The target is a bacterial DUF3303 domain-containing protein.

Target sequence: MPHYHITFTHSLENCMGVPNPDKEAMELWKQIEPNASDNNVKIEFFKMNPTEHKIFMLLEAEDYLDIEKTIGQCKKTGVFSITPVIDWSVGSKLNEE

Starting antibody Fv, numbered sequentially along each chain: VH: QVQLQESGPGLVKPSETLSLTCTVSGFSVGIHPWHWVRQAPGKGLEWLGVIWTWGITRYNTPFTSRLTISVDTSKNQFSLKLSSVTAADTAVYYCARADDSALDHWGQGTLVTVSS VL: EIVLTQSPDFQSVTPKEKVTITCRASQSVRRRLHWYQQKPDQSPKLLIKHATELQSGIPSRFSGSGSGTDFTLTINSLEAEDAATYYCQQTVSKQKTFGQGTKLEIK

Backbone model:
């Protein structure tokens, strides 16, 4: 199945630590796991670096539309980069004659 | 090594609330989805519900008005509350960890009897 | 709701025989079909995930096949310790469901 490496960032300081998290944005992000379940998407990893304001995911899905159904609600909270990827062992053989 | 252990009262009176806790060791409760499954004596397995890592829950339809699943990350536990119980709720209750939807680790189960 | 129907409900088997258990779904569950073994007075144990993937630590005499609506669990050369009840489970739908179970007994 295809894999998609995902990075997310925002230019705003809505991750201000303890006092004032953006609760509406957090509710959208909480839906990713149930949405992945509903759309047959496997979450290989889901990690964050709060200080850099970055979130990282690797998702496996049969169709790109399933990726959109899983994370698309979060696009209003920042900017996604979504990159199709393959295993190193597969990619390293593409140039063999 | 991941281990799960259910705990709670083995006897509950009709109309009261059944309350169980699953204690997780060897793994953080905050990194995987967690399920409750039950089995009435002599019967098959019945899925009750799931809680995902950020606290979103989903319940089996007949239980949506009576069932609450919650997580306590400070104690590395998740729990089940089933309100308004009847004799039909007598069962062995299992907690389980999901990995890519498969239940790969199960608690030992605890029998809860609903009786006067 | 997706209903899973297992066949047979019961089977009395002789050691070293090949045993086949089927699970049929009322609609496609793709490959999100898992098999569990439950021995008397024990918790269920995952045998096969995603229709065909043998779980770590499970003997190679167990195998799974199928996709969509028709699935099979096979025990090649049954051992006495394999006497148990076997359940299939689908996890495609929002309502996760189990089959009714198949009980294997040793003759």
């Amino acid at each position: 199945m295809p894999h998609y490496h995902i990075t997310f960032t925002h230019s705003l300081e809505n991750c201000m630590g303890v006092p004032n998290p953006d609760k509406e944005a957090m509710e959208l992000w909480k839906q990713i796991e149930p949405n992945a379940s509903d759309n047959n998407v496997k979450i290989e990893f889901f990690k964050m670096n709060p200080t850099e304001h970055k979130i990282f995911m690797l998702l496996e899905a049969e169709d790109y539309l399933d990726i959109e159904k899983t994370i698309g609600q979060c696009k209003k909270t920042g900017v996604f980069s979504i990159t199709p990827v393959i295993d190193w062992s597969v990619g390293s053989k593409l140039n063999e004659e | 090594q991941v281990q799960l252990q259910e705990s709670g009262p083995g006897l509950v009176k009709p109309s009261e609330t059944l309350s169980l806790t699953c204690t997780v060791s060897g793994f953080s409760v905050g990194i995987h989805p967690w399920h409750w499954v039950r089995q009435a004596p002599g019967k098959g397995l019945e899925w009750l519900g799931v809680i995902w890592t950020w606290g979103i829950t989903r319940y089996n339809t007949p239980f949506t008005s009576r069932l609450t699943i919650s997580v306590d990350t400070s104690k590395n536990q998740f729990s089940l509350k089933l309100s308004s119980v009847t004799a039909a709720d007598t069962a062995v209750y299992y907690c389980a960890r999901a990995d890519d939807s498969a239940l790969d680790h199960w608690g030992q189960g605890t029998l809860v009897t609903v009786s006067s | 709701e997706i209903v899973l129907t297992q066949s047979p409900d019961f089977q009395s088997v002789t050691p070293k025989e090949k045993v086949t258990i089927t699970c049929r779904a009322s609609q496609s569950v793709r490959r999100r079909l898992h098999w569990y073994q439950q021995k008397p007075d024990q918790s269920p144990k995952l045998l096969i995930k995603h229709a065909t993937e043998l779980q770590s630590g499970i003997p190679s005499r167990f195998s799974g096949s199928g996709s969509g609506t028709d699935f099979t669990l096979t025990i090649n050369s049954l051992e006495a310790e394999d006497a148990a009840t076997y359940y299939c489970q689908q996890t495609v739908s929002k309502q996760k469901t189990f089959g009714q179970g198949t009980k294997l007994e040793i003759k």

All structures and binding outcomes here are predictions from modeled complexes, not measurements.

## Trial 1: light-chain R32Y and K94R

With light-chain R32Y and K94R, the binder is predicted to bind less avidly than the starting design, which remains the parent (the best design so far). In the parent, light-chain Arg32 hydrogen-bonds to target Asn40, and light-chain Lys94 rests against target Asp38. The variant cannot be placed reliably on the target. Losing the Asn40 bond is a plausible cost, but either replacement could be responsible.

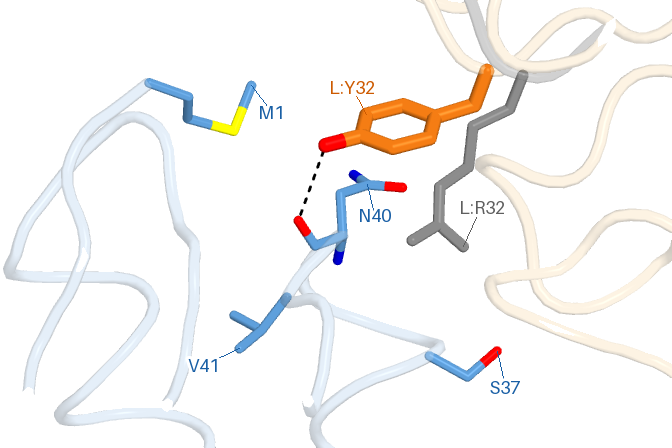
Light-chain R32Y, with the old side chain gray, the new one orange, and target Met1, Ser37, Asn40 and Val41 blue. Throughout, dashed lines are the polar contacts of just the one model drawn; some don't hold up in repeat predictions, and the text doesn't count them.

## Trial 2: heavy-chain I56T and S101Q

Relative to the parent, heavy-chain I56T and S101Q strengthen the predicted association, and both carry forward. In CDR-H2, Ile56 lies against target Lys30 and Pro34. Threonine keeps the Pro34 contact, and its hydroxyl allows a hydrogen bond to the Lys30 backbone. In CDR-H3, Ser101 has no stable contact, whereas the longer glutamine just reaches target Ser37. Heavy-chain Trp54 also gains a backbone hydrogen bond to target Glu33. This trial alone cannot divide the credit.

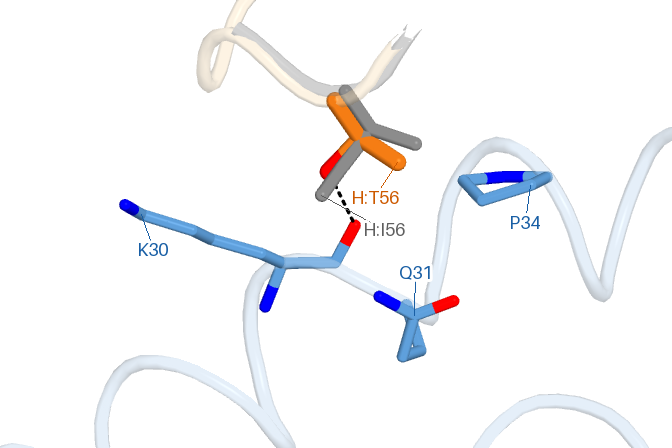
Heavy-chain I56T with target Lys30, Gln31 and Pro34.

## Trial 3: heavy-chain W54L and light-chain K94H

The form with heavy-chain W54L and light-chain K94H is predicted to grip less tightly, so the parent stays. Heavy-chain Trp54 spans target Trp29, Lys30 and Phe46, while leucine touches only Lys30 and loses the backbone bond to Glu33. Light-chain His94 keeps the contact with target Asp38 and adds a hydrogen bond, so I suspect the loss comes from position 54.

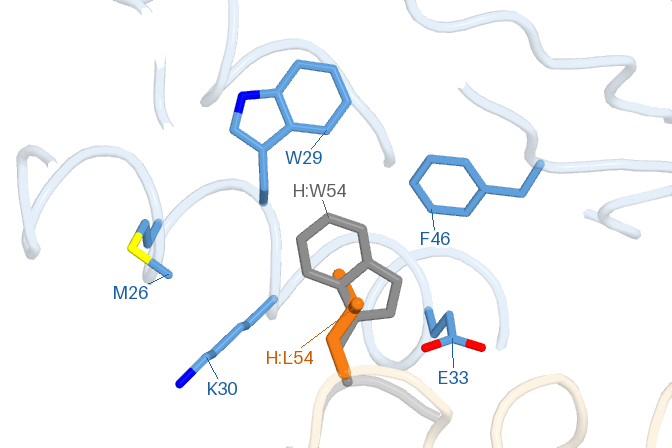
Heavy-chain W54L with target Met26, Trp29, Lys30, Glu33 and Phe46.

## Trial 4: light-chain V92I

If I had to sum up the prediction for light-chain V92I in a word, it'd be neutral. Val92, in CDR-L3, only grazes target Asp38, and isoleucine makes no lasting contact, so the extra carbon seems to have little to do. The parent is unchanged.

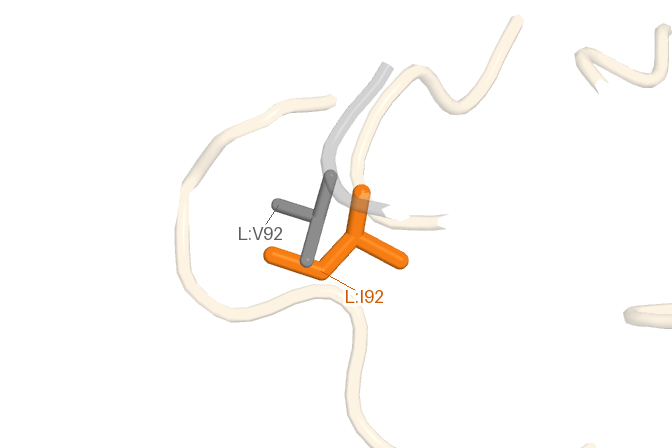
Light-chain V92I, with no target residue near enough to draw.

## Trial 5: heavy-chain T56V and R58N

With heavy-chain T56V and R58N, the binder is expected to bind far less avidly, and neither is kept. No dependable complex emerges, but the chemistry suggests two losses. Valine lacks the hydroxyl that Thr56 offers the target's Lys30 backbone, and neutral asparagine cannot reproduce Arg58's salt bridge to target Asp38.

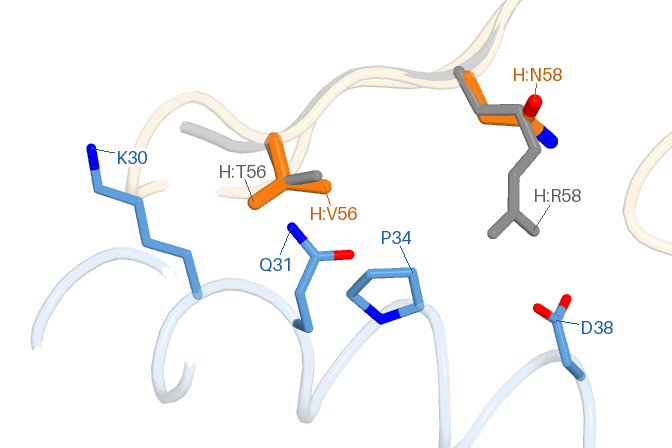
Heavy-chain T56V and R58N laid onto the parent's pose, with target Lys30, Gln31, Pro34 and Asp38.

## Trial 6: heavy-chain Q101S

Relative to the parent, heavy-chain Q101S weakens the modeled association. Returning to serine removes the glancing contact with target Ser37. This isolates one replacement from trial 2 and suggests that glutamine's reach helps in its own right, so Gln101 stays.

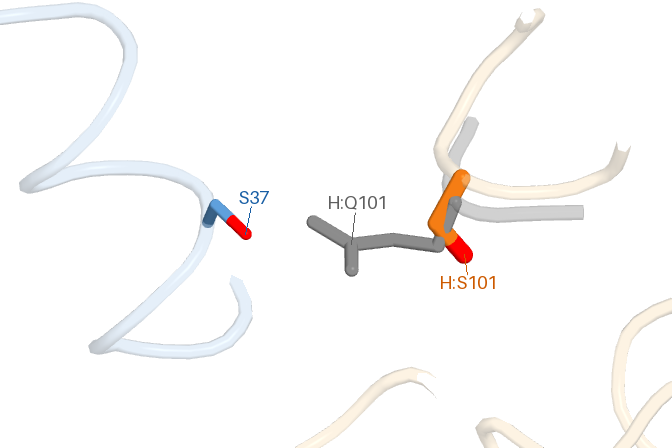
Heavy-chain Q101S with target Ser37.

## Trial 7: heavy-chain T53S and light-chain R32Q

The form with heavy-chain T53S and light-chain R32Q has a far looser predicted grip and is dropped. Heavy-chain Thr53 sits against target Glu33, hydrogen-bonding through both backbone and side chain. Serine retains the hydroxyl but lacks the methyl, while light-chain Gln32 offers target Asn40 a shorter, uncharged partner. The variant's placement is too uncertain to say which matters.

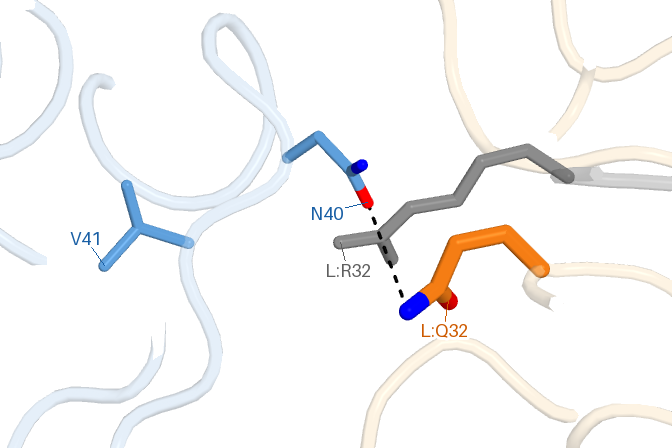
Light-chain R32Q with target Asn40 and Val41.

## Trial 8: heavy-chain T53P and R58N

My summary of the prediction for heavy-chain T53P with R58N is much worse, and the parent stands. Proline has neither the backbone NH nor the hydroxyl to donate to target Glu33, and asparagine removes the charge facing target Asp38. Both explanations are inferences, since the model finds no convincing binding arrangement.

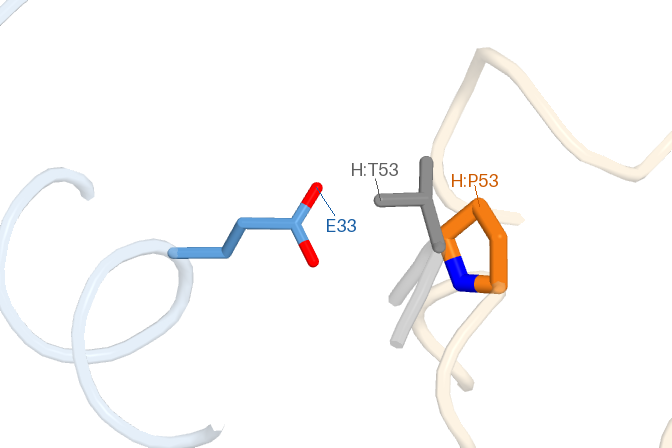
Heavy-chain T53P laid onto the parent's pose, with target Glu33.

## Trial 9: heavy-chain R58Y and light-chain K94D

With heavy-chain R58Y and light-chain K94D, the binder is predicted to bind far less avidly, so both are discarded. The pair removes two positive side chains beside target Asp38 and introduces a negative one. A lost salt bridge plus repulsion would fit, though there is no trustworthy complex to check.

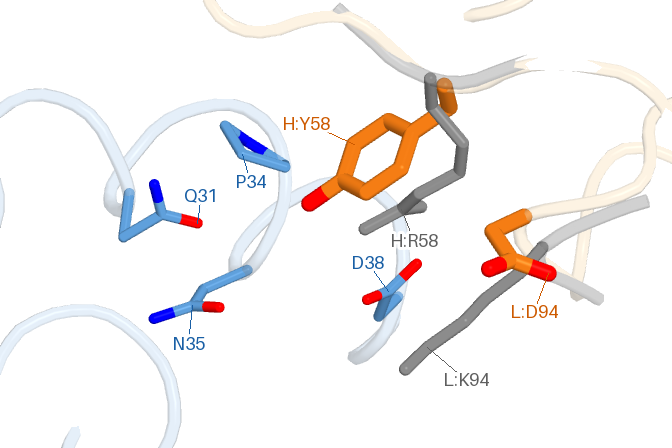
Heavy-chain R58Y and light-chain K94D laid onto the parent's pose, with target Gln31, Pro34, Asn35 and Asp38.

## Trial 10: heavy-chain W52Y

Relative to the parent, heavy-chain W52Y greatly weakens the computed association. Trp52, in CDR-H2, lies against target Glu33 and Pro34, and this replacement alone leaves the binder without a reliable placement. Being aromatic is apparently insufficient, and the broader indole ring may be needed to cover this stretch of helix. Trp52 stays.

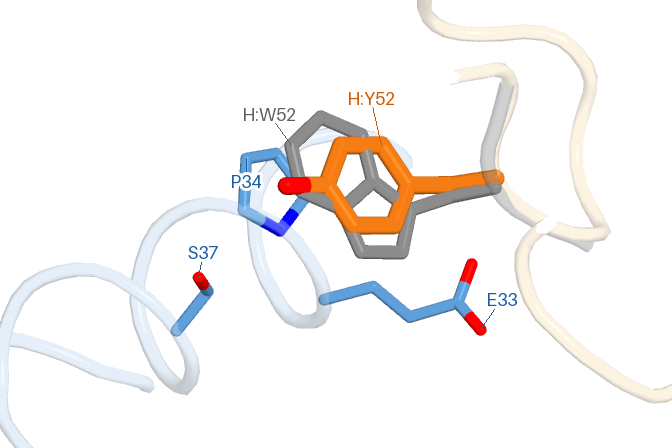
Heavy-chain W52Y laid onto the parent's pose, with target Glu33, Pro34 and Ser37.

## Trial 11: heavy-chain W52L and R58Y

The heavy-chain W52L and R58Y form is expected to grip far less tightly and is set aside. Its contacts are unresolved, but leucine offers target Glu33 and Pro34 less surface than tryptophan, and tyrosine cannot form arginine's salt bridge to target Asp38. Either could explain the drop.

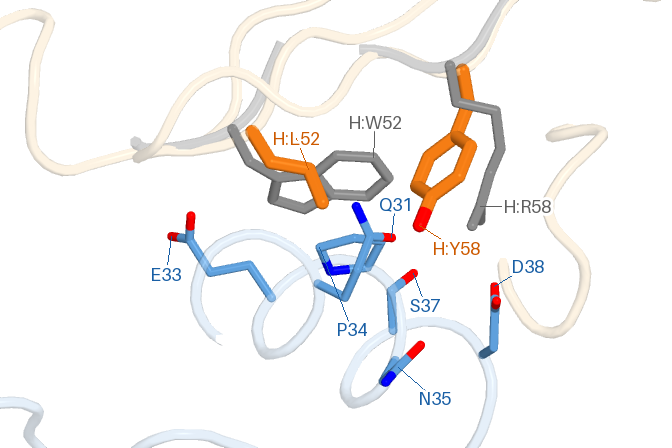
Heavy-chain W52L and R58Y laid onto the parent's pose, with target residues including Glu33, Pro34 and Asp38.

## Trial 12: heavy-chain W54F and R58I

In short, the prediction for heavy-chain W54F with R58I is much worse, and neither carries forward. Phenylalanine brings a smaller ring to target Trp29, Lys30 and Phe46, while isoleucine leaves target Asp38 without its arginine partner. With two replacements and no credible complex, I can't judge phenylalanine separately.

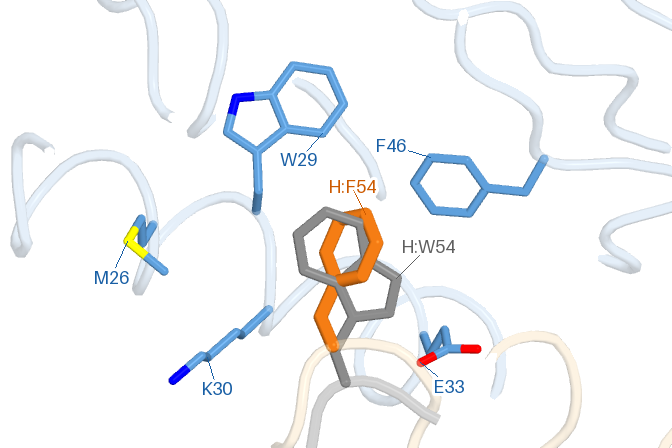
Heavy-chain W54F with target Met26, Trp29, Lys30, Glu33 and Phe46.

## Trial 13: heavy-chain S28I and W54M

With heavy-chain S28I and W54M, the binder is predicted to bind more avidly and becomes the parent. Met54 preserves tryptophan's contacts with target Trp29, Lys30 and Phe46, along with the backbone bond to Glu33. Its flexible, nonpolar side chain may settle more comfortably there. Position 28, in CDR-H1, makes no consistent contact before or after, but an indirect contribution cannot be excluded.

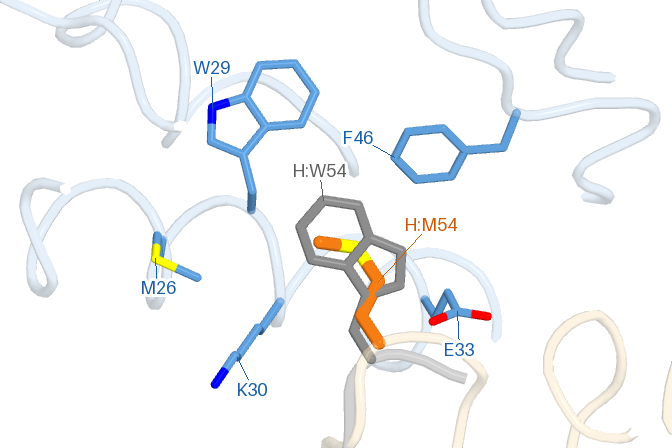
Heavy-chain W54M with target Met26, Trp29, Lys30, Glu33 and Phe46.

## Trial 14: heavy-chain W52H and Q101S

Relative to the parent, heavy-chain W52H and Q101S sharply weaken the predicted association and are not kept. The binding geometry becomes uncertain. Histidine shrinks the ring facing target Glu33 and Pro34, and serine shortens the reach toward target Ser37. Given trials 6 and 10, both probably hurt.

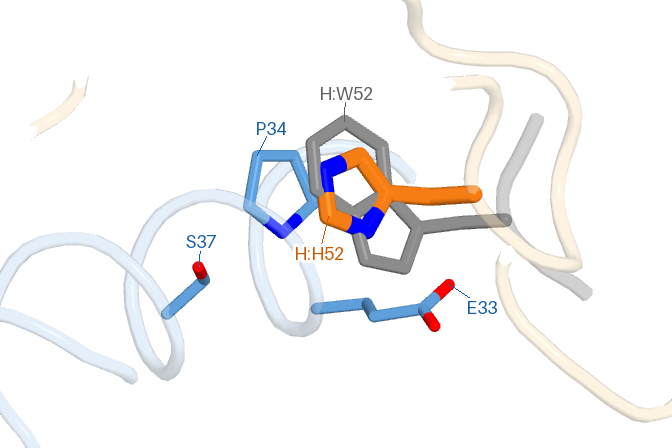
Heavy-chain W52H with target Glu33, Pro34 and Ser37.

## Trial 15: heavy-chain D100E

The heavy-chain D100E form is modeled as gripping less tightly, so Asp100 stays in CDR-H3. The longer glutamate keeps aspartate's contact with target Lys42 and even adds a salt bridge, while a hydrogen bond between light-chain Lys96 and target Ser37 disappears. These contacts don't clearly explain the result, but a new salt bridge is evidently no guarantee of improvement.

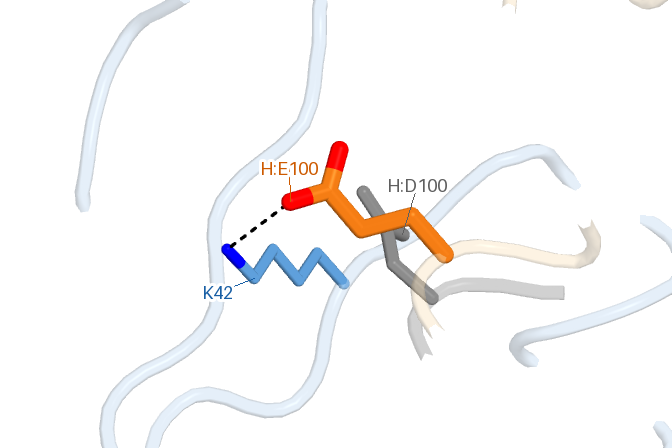
Heavy-chain D100E with target Lys42.

## Trial 16: heavy-chain M54Q

In a word, the prediction for heavy-chain M54Q is worse, and Met54 stays. Glutamine keeps the target Lys30 contact and the backbone bond to Glu33 but loses Trp29 and Phe46. It is about as long as methionine, so its polar amide probably suits those aromatic residues poorly. The bond from light-chain Lys96 to target Ser37 is also lost.

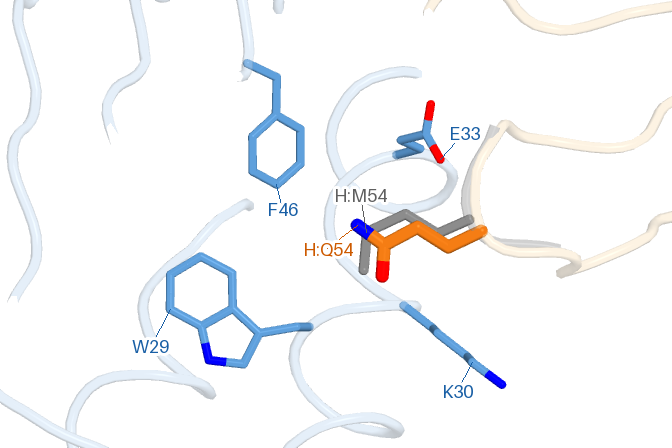
Heavy-chain M54Q with target Trp29, Lys30, Glu33 and Phe46.

## Trial 17: heavy-chain I31E

With heavy-chain I31E, the binder is expected to bind more avidly, and the replacement is kept. Neither residue at this CDR-H1 position touches the target consistently, so the contacts leave the gain unexplained. Light-chain Lys96 loses its bond to target Ser37 here too, which argues against blaming that loss alone for trials 15 and 16.

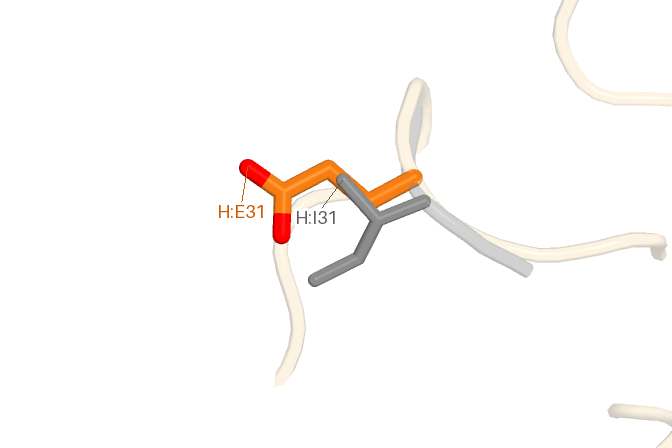
Heavy-chain I31E, with no target residue near enough to draw.

## The final design and what the predictions favor

Best design overall: VH: QVQLQESGPGLVKPSETLSLTCTVSGFIVGEHPWHWVRQAPGKGLEWLGVIWTMGTTRYNTPFTSRLTISVDTSKNQFSLKLSSVTAADTAVYYCARADDQALDHWGQGTLVTVSS VL: EIVLTQSPDFQSVTPKEKVTITCRASQSVRRRLHWYQQKPDQSPKLLIKHATELQSGIPSRFSGSGSGTDFTLTINSLEAEDAATYYCQQTVSKQKTFGQGTKLEIK

It carries heavy-chain S28I, I31E, W54M, I56T and S101Q. Its predicted binding is far better than the starting design's, with moderate confidence in the modeled interface.

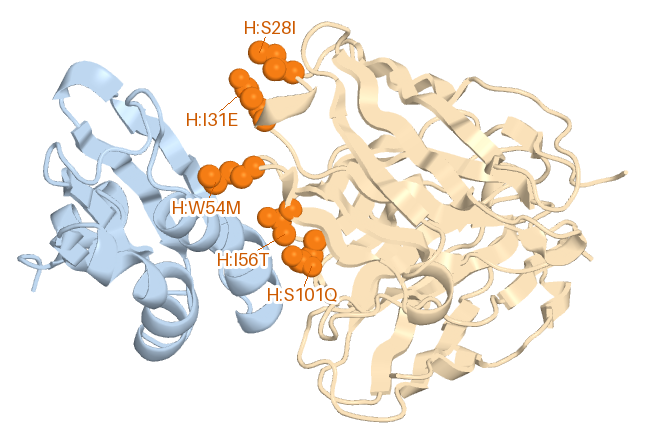
The final complex, with the target pale blue, the binder pale orange and side chains that differ from the start as orange spheres.

The predictions favor a heavy-chain CDR-H2 fitted to the target's helical surface from Trp29 to Asp38. That means a broad Trp52 ring over Glu33 and Pro34, Thr53 hydrogen-bonding to Glu33, a long nonpolar Met54 against Trp29 and Lys30, a Thr56 hydroxyl for the Lys30 backbone, and a positive Arg58 for Asp38.

Around this core, heavy-chain Gln101 hydrogen-bonds to target Ser37 in the final model, and heavy-chain Asp100 meets target Lys42. Light-chain Arg32 bonds to target Asn40 and the Ser37 backbone, while light-chain Lys94 rests against target Asp38.

Single replacements argue against heavy-chain Tyr52, Gln54, Glu100 and Ser101. Every variant that replaces heavy-chain Thr53 or Arg58, or light-chain Arg32 or Lys94, also fares worse, although always with a second replacement. On that less direct evidence, the predictions favor preserving the hydrogen-bond donors facing target Glu33 and Asn40 and the positive charge beside target Asp38.